User: The target is a HypC/HybG/HupF family hydrogenase formation chaperone from Rhodoblastus sp., and the binder is a 68-residue minibinder.

Target sequence: MCMGTPMTVVESDEMVAQCRRGAEMRRISMALVGAQPPGACVLVHLDTAVRVLEADEARMIDEALEGLAAAMRGEPFEHRFADLQGAIPTLPEPPR

Starting binder sequence: LLEELRKVLRQIRARFPPESQIILMGHLYEAAKELPPDERREFTREVDYYRREAERAAAREAAARAHQ

Predicted complex (target, then binder):
């Protein structure tokens, strides 16, 4: 089973979208999720959008993927995770 | 490399909700192909363990959202 990557929809109809990830533009099948507005984020697997993602989730996943790539190159990577604001808060901070 | 991948796995577990963890763990399986066979098996077993935990947690969260 292959992994998915987030992409941003530039232009979409019900069957096909032009999606962007960084400088890369690819044609993505929308058969599973249908047409999406420009700016929507989708999880892409094998050139098919399999799920719609919220923008914050997509950004966090992208940053984690950059960290993984850096780790594989033997480069500093842990700071990328320290900058993430996870969907799970570390502590409920201000009761006051 | 193995230690680096373990660090990434720990960060994924600490900072992401279960559904995002599952997505990212798929990438860890692909990265594991760069490991020697013994380390690949060990790391893959570790990822499998935590992926199943994340899947169970995601199912619990989906059930909870259905009641909101």
């Amino acid at each position: 089973m292959c992994m998915g990557t987030p992409m941003t929809v530039v232009e979409s109809d019900e069957m096909v979208a032009q999606c962007r990830r960084g400088a890369e533009m690819r044609r993505i099948s929308m058969a599973l999720v249908g047409a999406q507005p420009p700016g929507a984020c989708v999880l892409v697997h094998l050139d098919t959008a399999v799920r719609v993602l919220e923008a914050d989730e997509a950004r966090m996943i992208d940053e984690a993927l950059e960290g993984l790539a850096a780790a594989m190159r033997g480069e500093p990577f842990e700071h990328r995770f320290a900058d993430l604001q996870g969907a799970i808060p570390t502590l409920p901070e201000p009761p006051r | 490399l193995l230690e680096e991948l373990r660090k990434v796995l720990r960060q994924i577990r600490a900072r992401f909700p279960p559904e995002s963890q599952i997505i990212l763990m798929g990438h860890l399986y692909e990265a594991a192909k760069e490991l020697p066979p013994d380390e690949r098996r060990e790391f893959t077993r570790e990822v499998d363990y935590y992926r199943r935990e994340a899947e169970r947690a995601a199912a619990r969260e989906a059930a909870a959202r259905a009641h909101q």

What does the site look like?

Expert: It is largely hydrophobic. Binder V8, F16, L24 and L28 cover a patch that includes the target's helical I61, A64, L65 and L68, along with F77 and F81. Target R51 and E57 add a charged region. Nothing here is measured in a lab: the structures and the effect of each substitution are computed.

User: Would the binder substitutions Q11→L, E19→R and A31→M tighten or loosen the grip on the target?

Expert: Neither, according to the prediction, so the start remains the working design. Binder L11 adds target F77 and E78 to the existing F81 contact, and binder M31 reaches target L68 as well as M72. However, E19→R turns a salt bridge with target R51 into a pairing of like charges. Gains and losses may cancel.

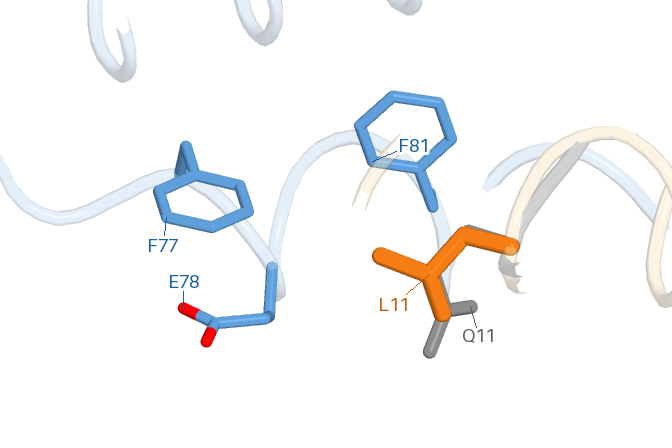
Q11→L beside target F77, E78 and F81, with the old side chain gray, the new one orange and target residues blue. Each close-up shows one of several predicted models, with close polar atoms joined by dashes; the discussion ignores those that don't recur across predictions.

User: True or false: L1→V with Q11→L would boost the binder's affinity for the target.

Expert: True, predicted affinity goes up, and this becomes the working design. Binder V1 still touches target M72, now joined by binder L5. Where glutamine met only target F81, binder L11 also meets target E78 and P89. Leucine plausibly suits these mostly nonpolar surroundings, though either substitution could contribute.

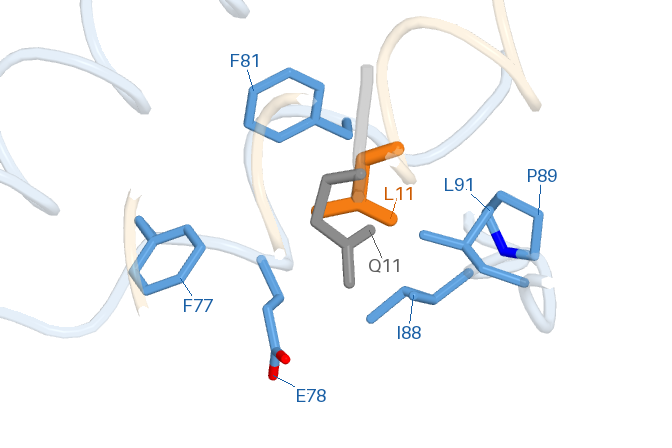
Q11→L with target F77, E78, F81, I88, P89 and L91.

User: If the binder carried L5→A and L11→T, would its binding get stronger?

Expert: No, it is predicted to weaken instead, so both leucines stay. Binder A5 hardly reaches target M72, and binder T11 keeps target F81 but loses E78 and P89. Both smaller side chains probably bury less hydrophobic surface.

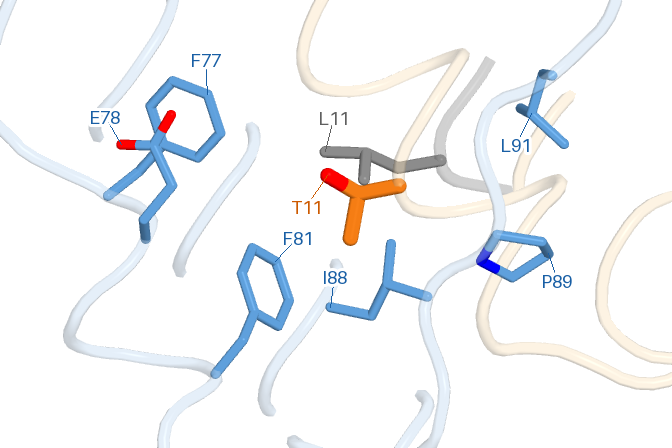
L11→T with target F77, E78, F81, I88, P89 and L91.

User: Would P17→S, E19→R and S20→N tighten or loosen the grip?

Expert: Tighten it, in the prediction, and all three enter the working design. Binder S20 hydrogen-bonds to target E57 and touches I61, whereas the asparagine bonds to both target R51 and E57. An amide can donate and accept hydrogen bonds, which may suit this oppositely charged pair. Binder R19 rests against target R51 despite their like charges, giving up the salt bridge, and binder position 17 has no stable contact before or after. No substitution can be credited alone.

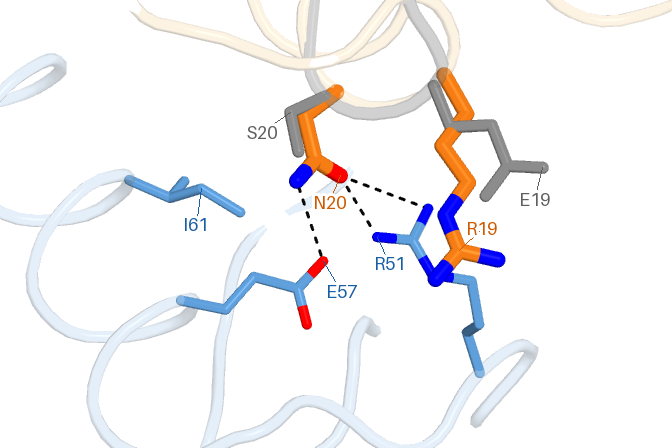
S20→N and E19→R with target R51, E57 and I61.

User: True or false: M25→H, A31→M and Y50→W would raise affinity.

Expert: True, computed affinity rises, and the working design takes all three. Binder M31 lies on target L68 and M72, like the alanine it replaces, and binder W50 inherits the tyrosine's contact with target P95. Binder position 25 makes no lasting contact either way. Elsewhere, binder K7 gains packing against target E78 and L91, and binder A14 against target P92. The larger side chains may cover their partners more fully, but their effects are not separated.

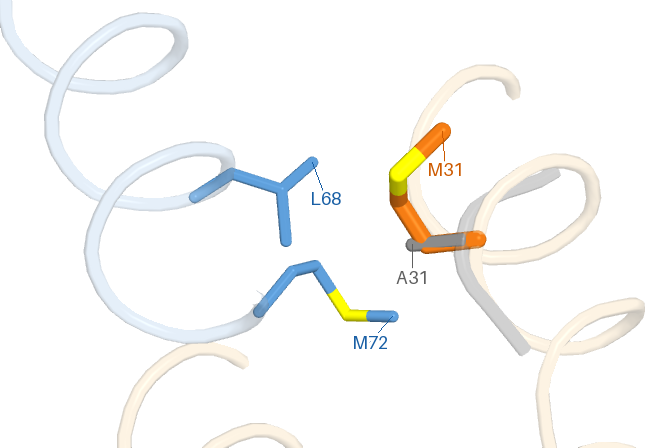
A31→M with target L68 and M72.

User: With E4→Y, V8→R and G26→A, would binding get stronger?

Expert: No, it is expected to weaken greatly, and the complex cannot be modelled reliably. In the working design, which stands, binder E4 touches target F77, binder V8 sits on target F77 and F81, and binder G26 grazes target M3. Forcing a long, charged arginine into valine's place is one plausible cause.

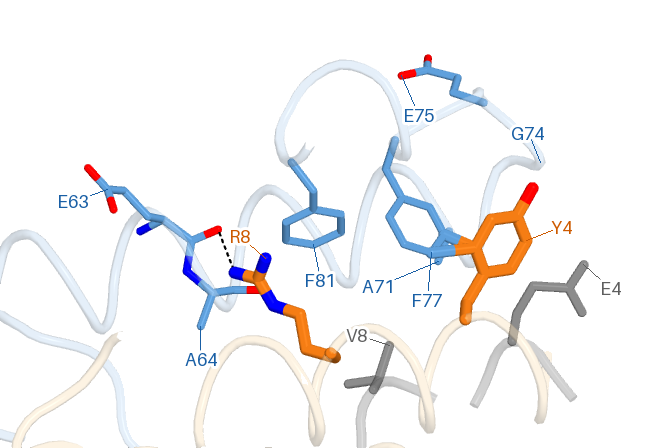
V8→R and E4→Y with target E63, A64, A71, G74, E75, F77 and F81.

User: Would L11→I and L24→M tighten or loosen the hold?

Expert: Loosen it sharply, by prediction, so neither is kept. Binder I11 retains target F81 but trades E78, P89 and L91 for I88, while binder R10 and R13 lose target P92. Binder M24 keeps leucine's partners, target A64 and L65. Isoleucine branches closer to the backbone, which may fit poorly against the target's C-terminal loop.

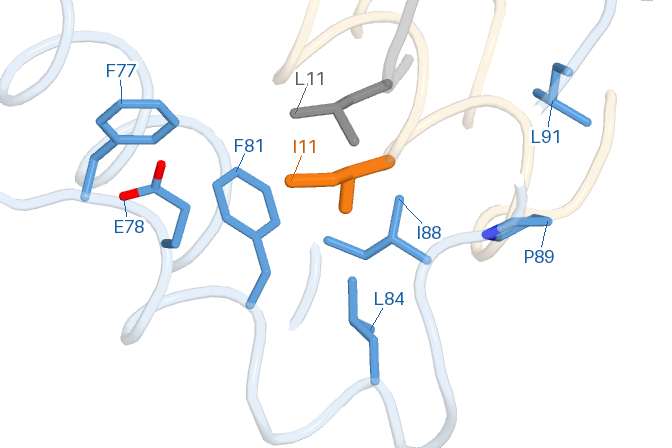
L11→I with target F77, E78, F81, L84, I88, P89 and L91.

User: True or false: R10→F with N20→E would boost affinity.

Expert: False; predicted affinity drops steeply, and the working design is unchanged. Binder E20 loses the hydrogen bonds to target R51 and E57 and puts a negative charge beside the latter, probably causing repulsion. Binder F10 only brushes target L91, whereas the arginine rests on target P92.

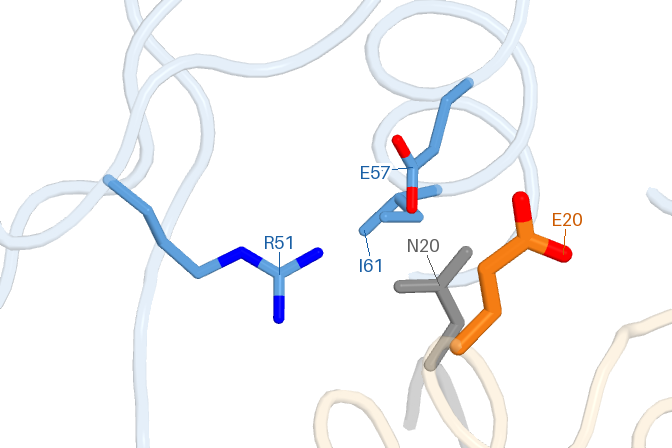
N20→E with target R51, E57 and I61.

User: If the binder carried I12→L, L24→F and L28→Q, would it bind more strongly?

Expert: No, modelled binding is much weaker, with no dependable placement of the binder, so these are dropped. Beforehand, binder L24 covers target A64 and L65, binder L28 covers target L68, and binder I12 scarcely meets target F81. Phenylalanine may crowd the target helix, while glutamine brings a polar group to a hydrophobic surface.

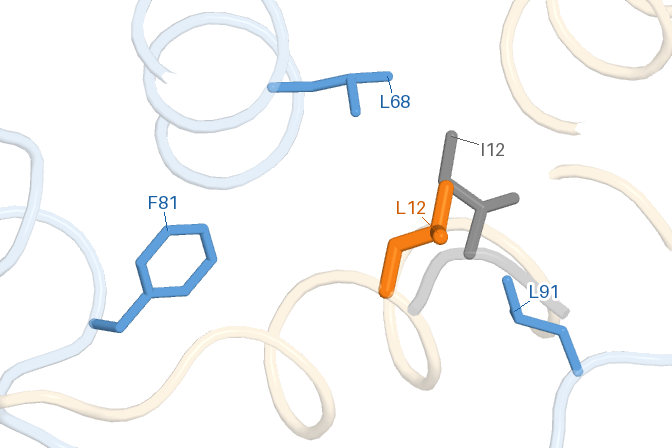
I12→L with target L68, F81 and L91.

User: Would K7→R and N20→Y make the grip tighter or looser?

Expert: Much looser, the prediction says, and neither carries forward. Binder Y20 bonds to target E57 and touches I61, but loses the bond to R51. Binder R7 keeps target F77 and the E78 salt bridge, yet loses L91, and binder L11 leaves target P89 and L91. Both the polar bridge and the loop packing may matter.

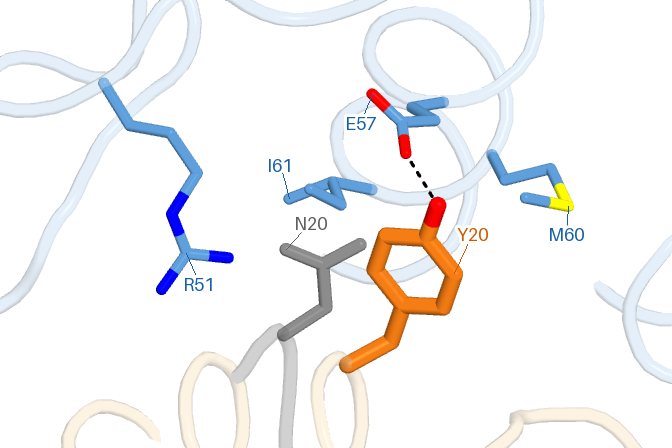
N20→Y with target R51, E57, M60 and I61.

User: True or false: R19→H, L24→I and E30→R would improve affinity.

Expert: False; computed affinity falls a long way, so the working design holds. Binder I24 keeps target A64 but loses L65, and binder H19 all but leaves target R51. Binder position 30 still touches target M3 despite its reversed charge. Binder R15 also loses its hydrogen bond to the target F81 backbone, so several losses may add up.

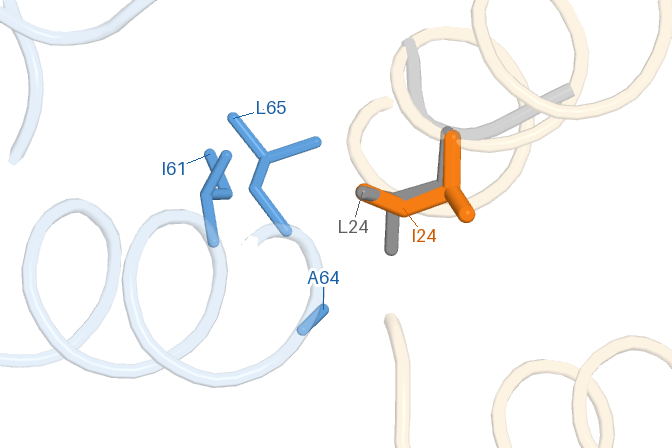
L24→I with target I61, A64 and L65.

User: Would a binder carrying I23→R and M31→Y bind more strongly?

Expert: No, it is predicted to bind far more weakly and is set aside. Binder I23 rests on target L43, whereas the arginine forms a salt bridge with target E57 and sits close to the positive R51. That bridge apparently fails to offset lost hydrophobic packing and repulsion. Binder Y31 keeps target L68 and M72, though its bulk could also contribute.

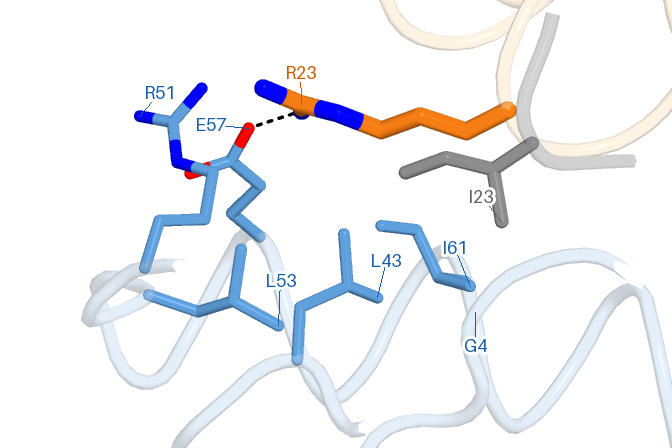
I23→R with target G4, L43, R51, L53, E57 and I61.

User: Would V1→L, R10→K and F16→L tighten or loosen the grip?

Expert: Loosen it greatly, as modelled, so none is adopted. Binder F16 spans target M60, I61, A64 and F81, while leucine reaches only M60, suggesting that the broad ring matters. Binder position 10 shifts from target P92 to L91, and binder position 1 stays on target M72.

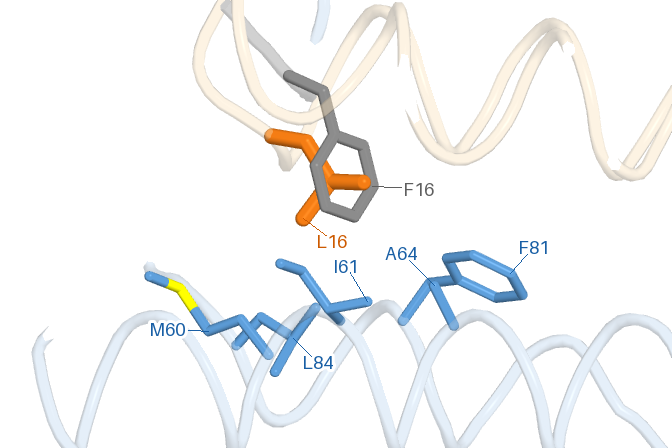
F16→L with target M60, I61, A64, F81 and L84.

User: True or false: L5→G with E30→V would increase affinity.

Expert: False; expected affinity is far lower, and both are discarded. Binder V30 touches target M3 as the glutamate does, but glycine removes binder L5's contact with target M72, and binder V1 loses that partner too. Glycine may also destabilize the binder's first helix.

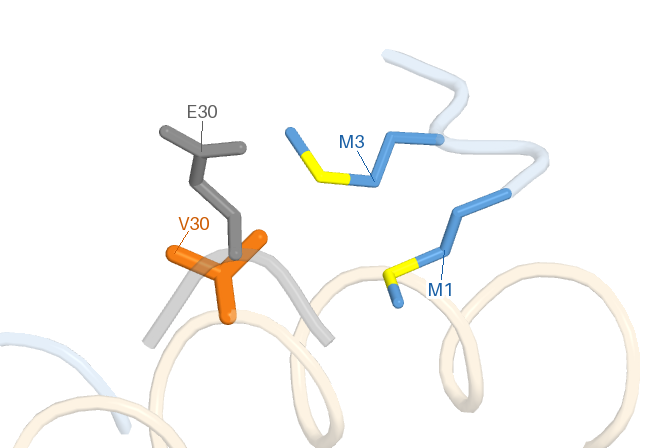
E30→V with target M1 and M3.

User: If the binder carried K7→Y, I23→Y and H27→I, would binding strengthen?

Expert: No, predicted binding weakens severely, leaving the working design in place. No trustworthy arrangement emerges, so the new contacts are unknown. The substitutions remove binder K7's charge beside target E78, enlarge binder I23 beside target L43, and remove the binder H27 ring that hydrogen-bonds to the target G4 backbone. Any of these could be responsible.

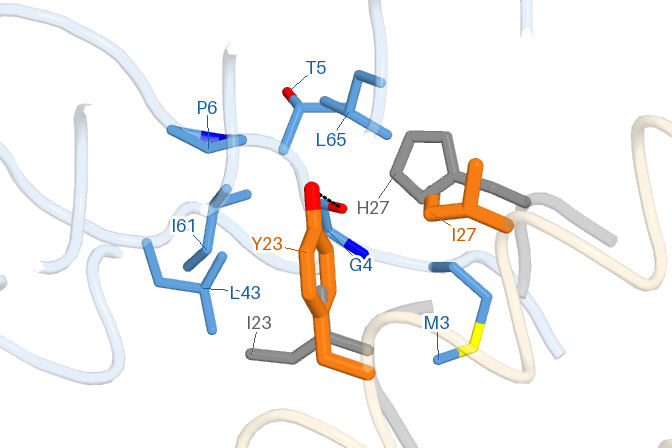
I23→Y and H27→I with target M3, G4, T5, P6, L43, I61 and L65.

User: Would K7→E and E34→H tighten or loosen the hold?

Expert: The modelled hold is far looser, so neither stays. Binder E7 still touches target F77, but the salt bridge to target E78 becomes an encounter between negative charges, a likely cost. Binder H34 keeps the glutamate's contact with target M72.

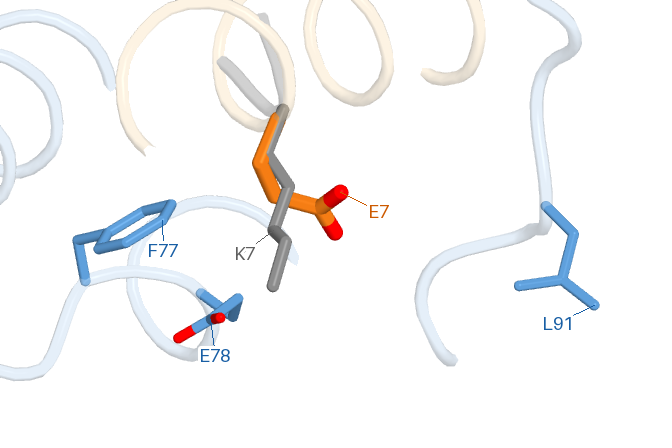
K7→E with target F77, E78 and L91.

User: True or false: L11→I with R15→K would boost affinity.

Expert: False; predicted affinity falls heavily, and the pair is dropped. Binder R15 touches target M60, D83 and P89 and bonds to the F81 backbone, whereas lysine only meets target L84. Binder I11 again contacts just target F81 and I88. Preserving charge and hydrophobicity seems insufficient when the shapes change.

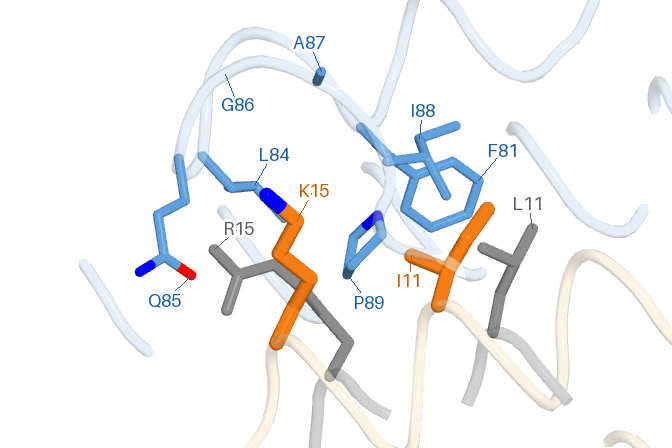
R15→K and L11→I with target F81, L84, Q85, G86, A87, I88 and P89.

User: With R10→W and H27→I, would binding get stronger?

Expert: No, computed binding is much weaker and the binder's placement uncertain, so the working design stays. There, binder R10 lies against target P92, and binder H27 nestles against target M3 and L65 while bonding to the G4 backbone. Isoleucine's side chain cannot make that bond, and tryptophan may be too bulky.

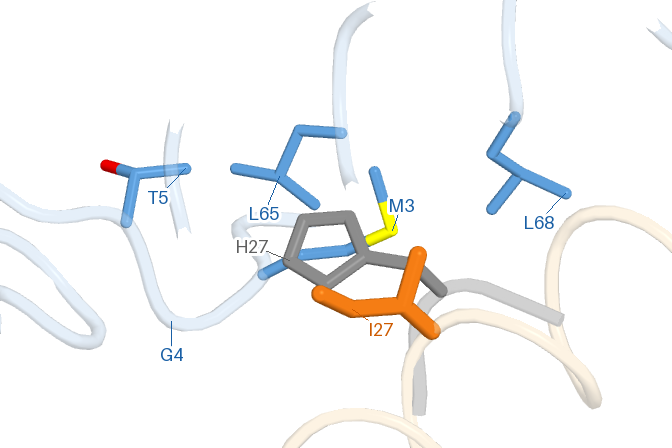
H27→I with target M3, G4, T5, L65 and L68.

User: Would N20→T and H27→D tighten or loosen the grip?

Expert: Loosen it a great deal, in the prediction, so neither is taken up. Binder T20 bonds to target E57 and touches I61, but no longer bonds to R51. Binder D27 retains histidine's contacts with target M3, G4 and L65, so these explain no loss there. The broken bridge, or a new charge near hydrophobic residues, may be the cost.

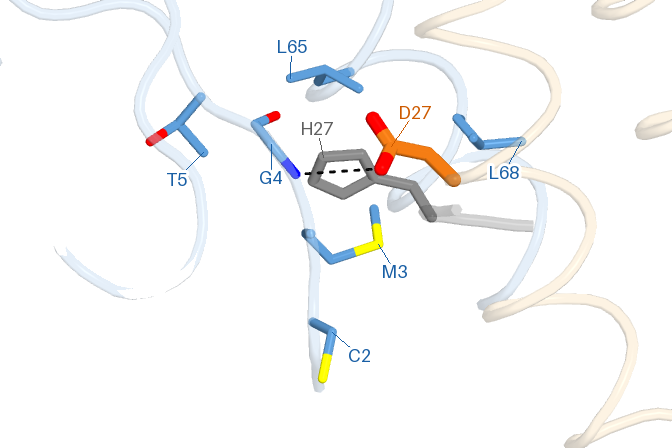
H27→D with target C2, M3, G4, T5, L65 and L68.

User: Which design is best overall?

Expert: The working design with L1→V, Q11→L, P17→S, E19→R, S20→N, M25→H, A31→M and Y50→W. It is predicted to bind far better than the start, with a confidently modelled interface.

Its sequence: VLEELRKVLRLIRARFSPRNQIILHGHLYEMAKELPPDERREFTREVDYWRREAERAAAREAAARAHQ

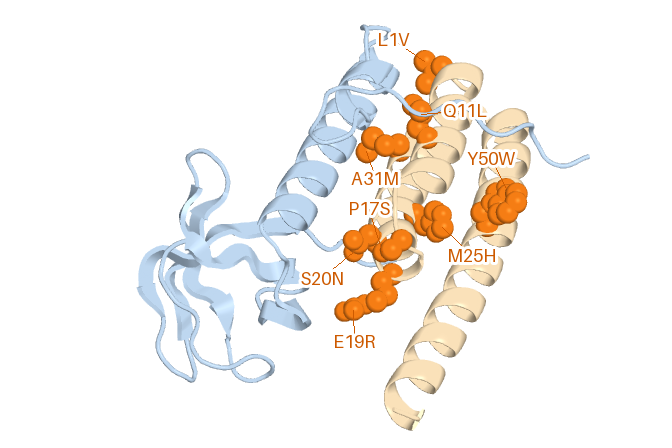
The whole final complex, with the target pale blue, the binder pale orange and side chains that differ from the start as orange spheres.

User: What does this target want from a binder?

Expert: The substitutions come in groups, so each position's role is an inference. The predictions favor closely fitted hydrophobic side chains: binder V8 and L11 around target F81, with the leucine reaching the C-terminal loop, and an aromatic binder F16 linking target F81 to M60, I61 and A64. They also favor binder I23 on target L43, binder L24 and L28 along target A64, L65 and L68, and binder L5 and M31 on target M72.

Among polar contacts, they favor an amide at binder position 20 bridging target R51 and E57, a positive binder K7 beside target E78, and binder R15 and H27 bonding to the target backbone at F81 and G4.

They disfavor designs that put acids beside target E57 or E78, bring charged or polar groups into the hydrophobic patch, shrink binder L5 or F16, or swap leucine for isoleucine at binder positions 11 and 24.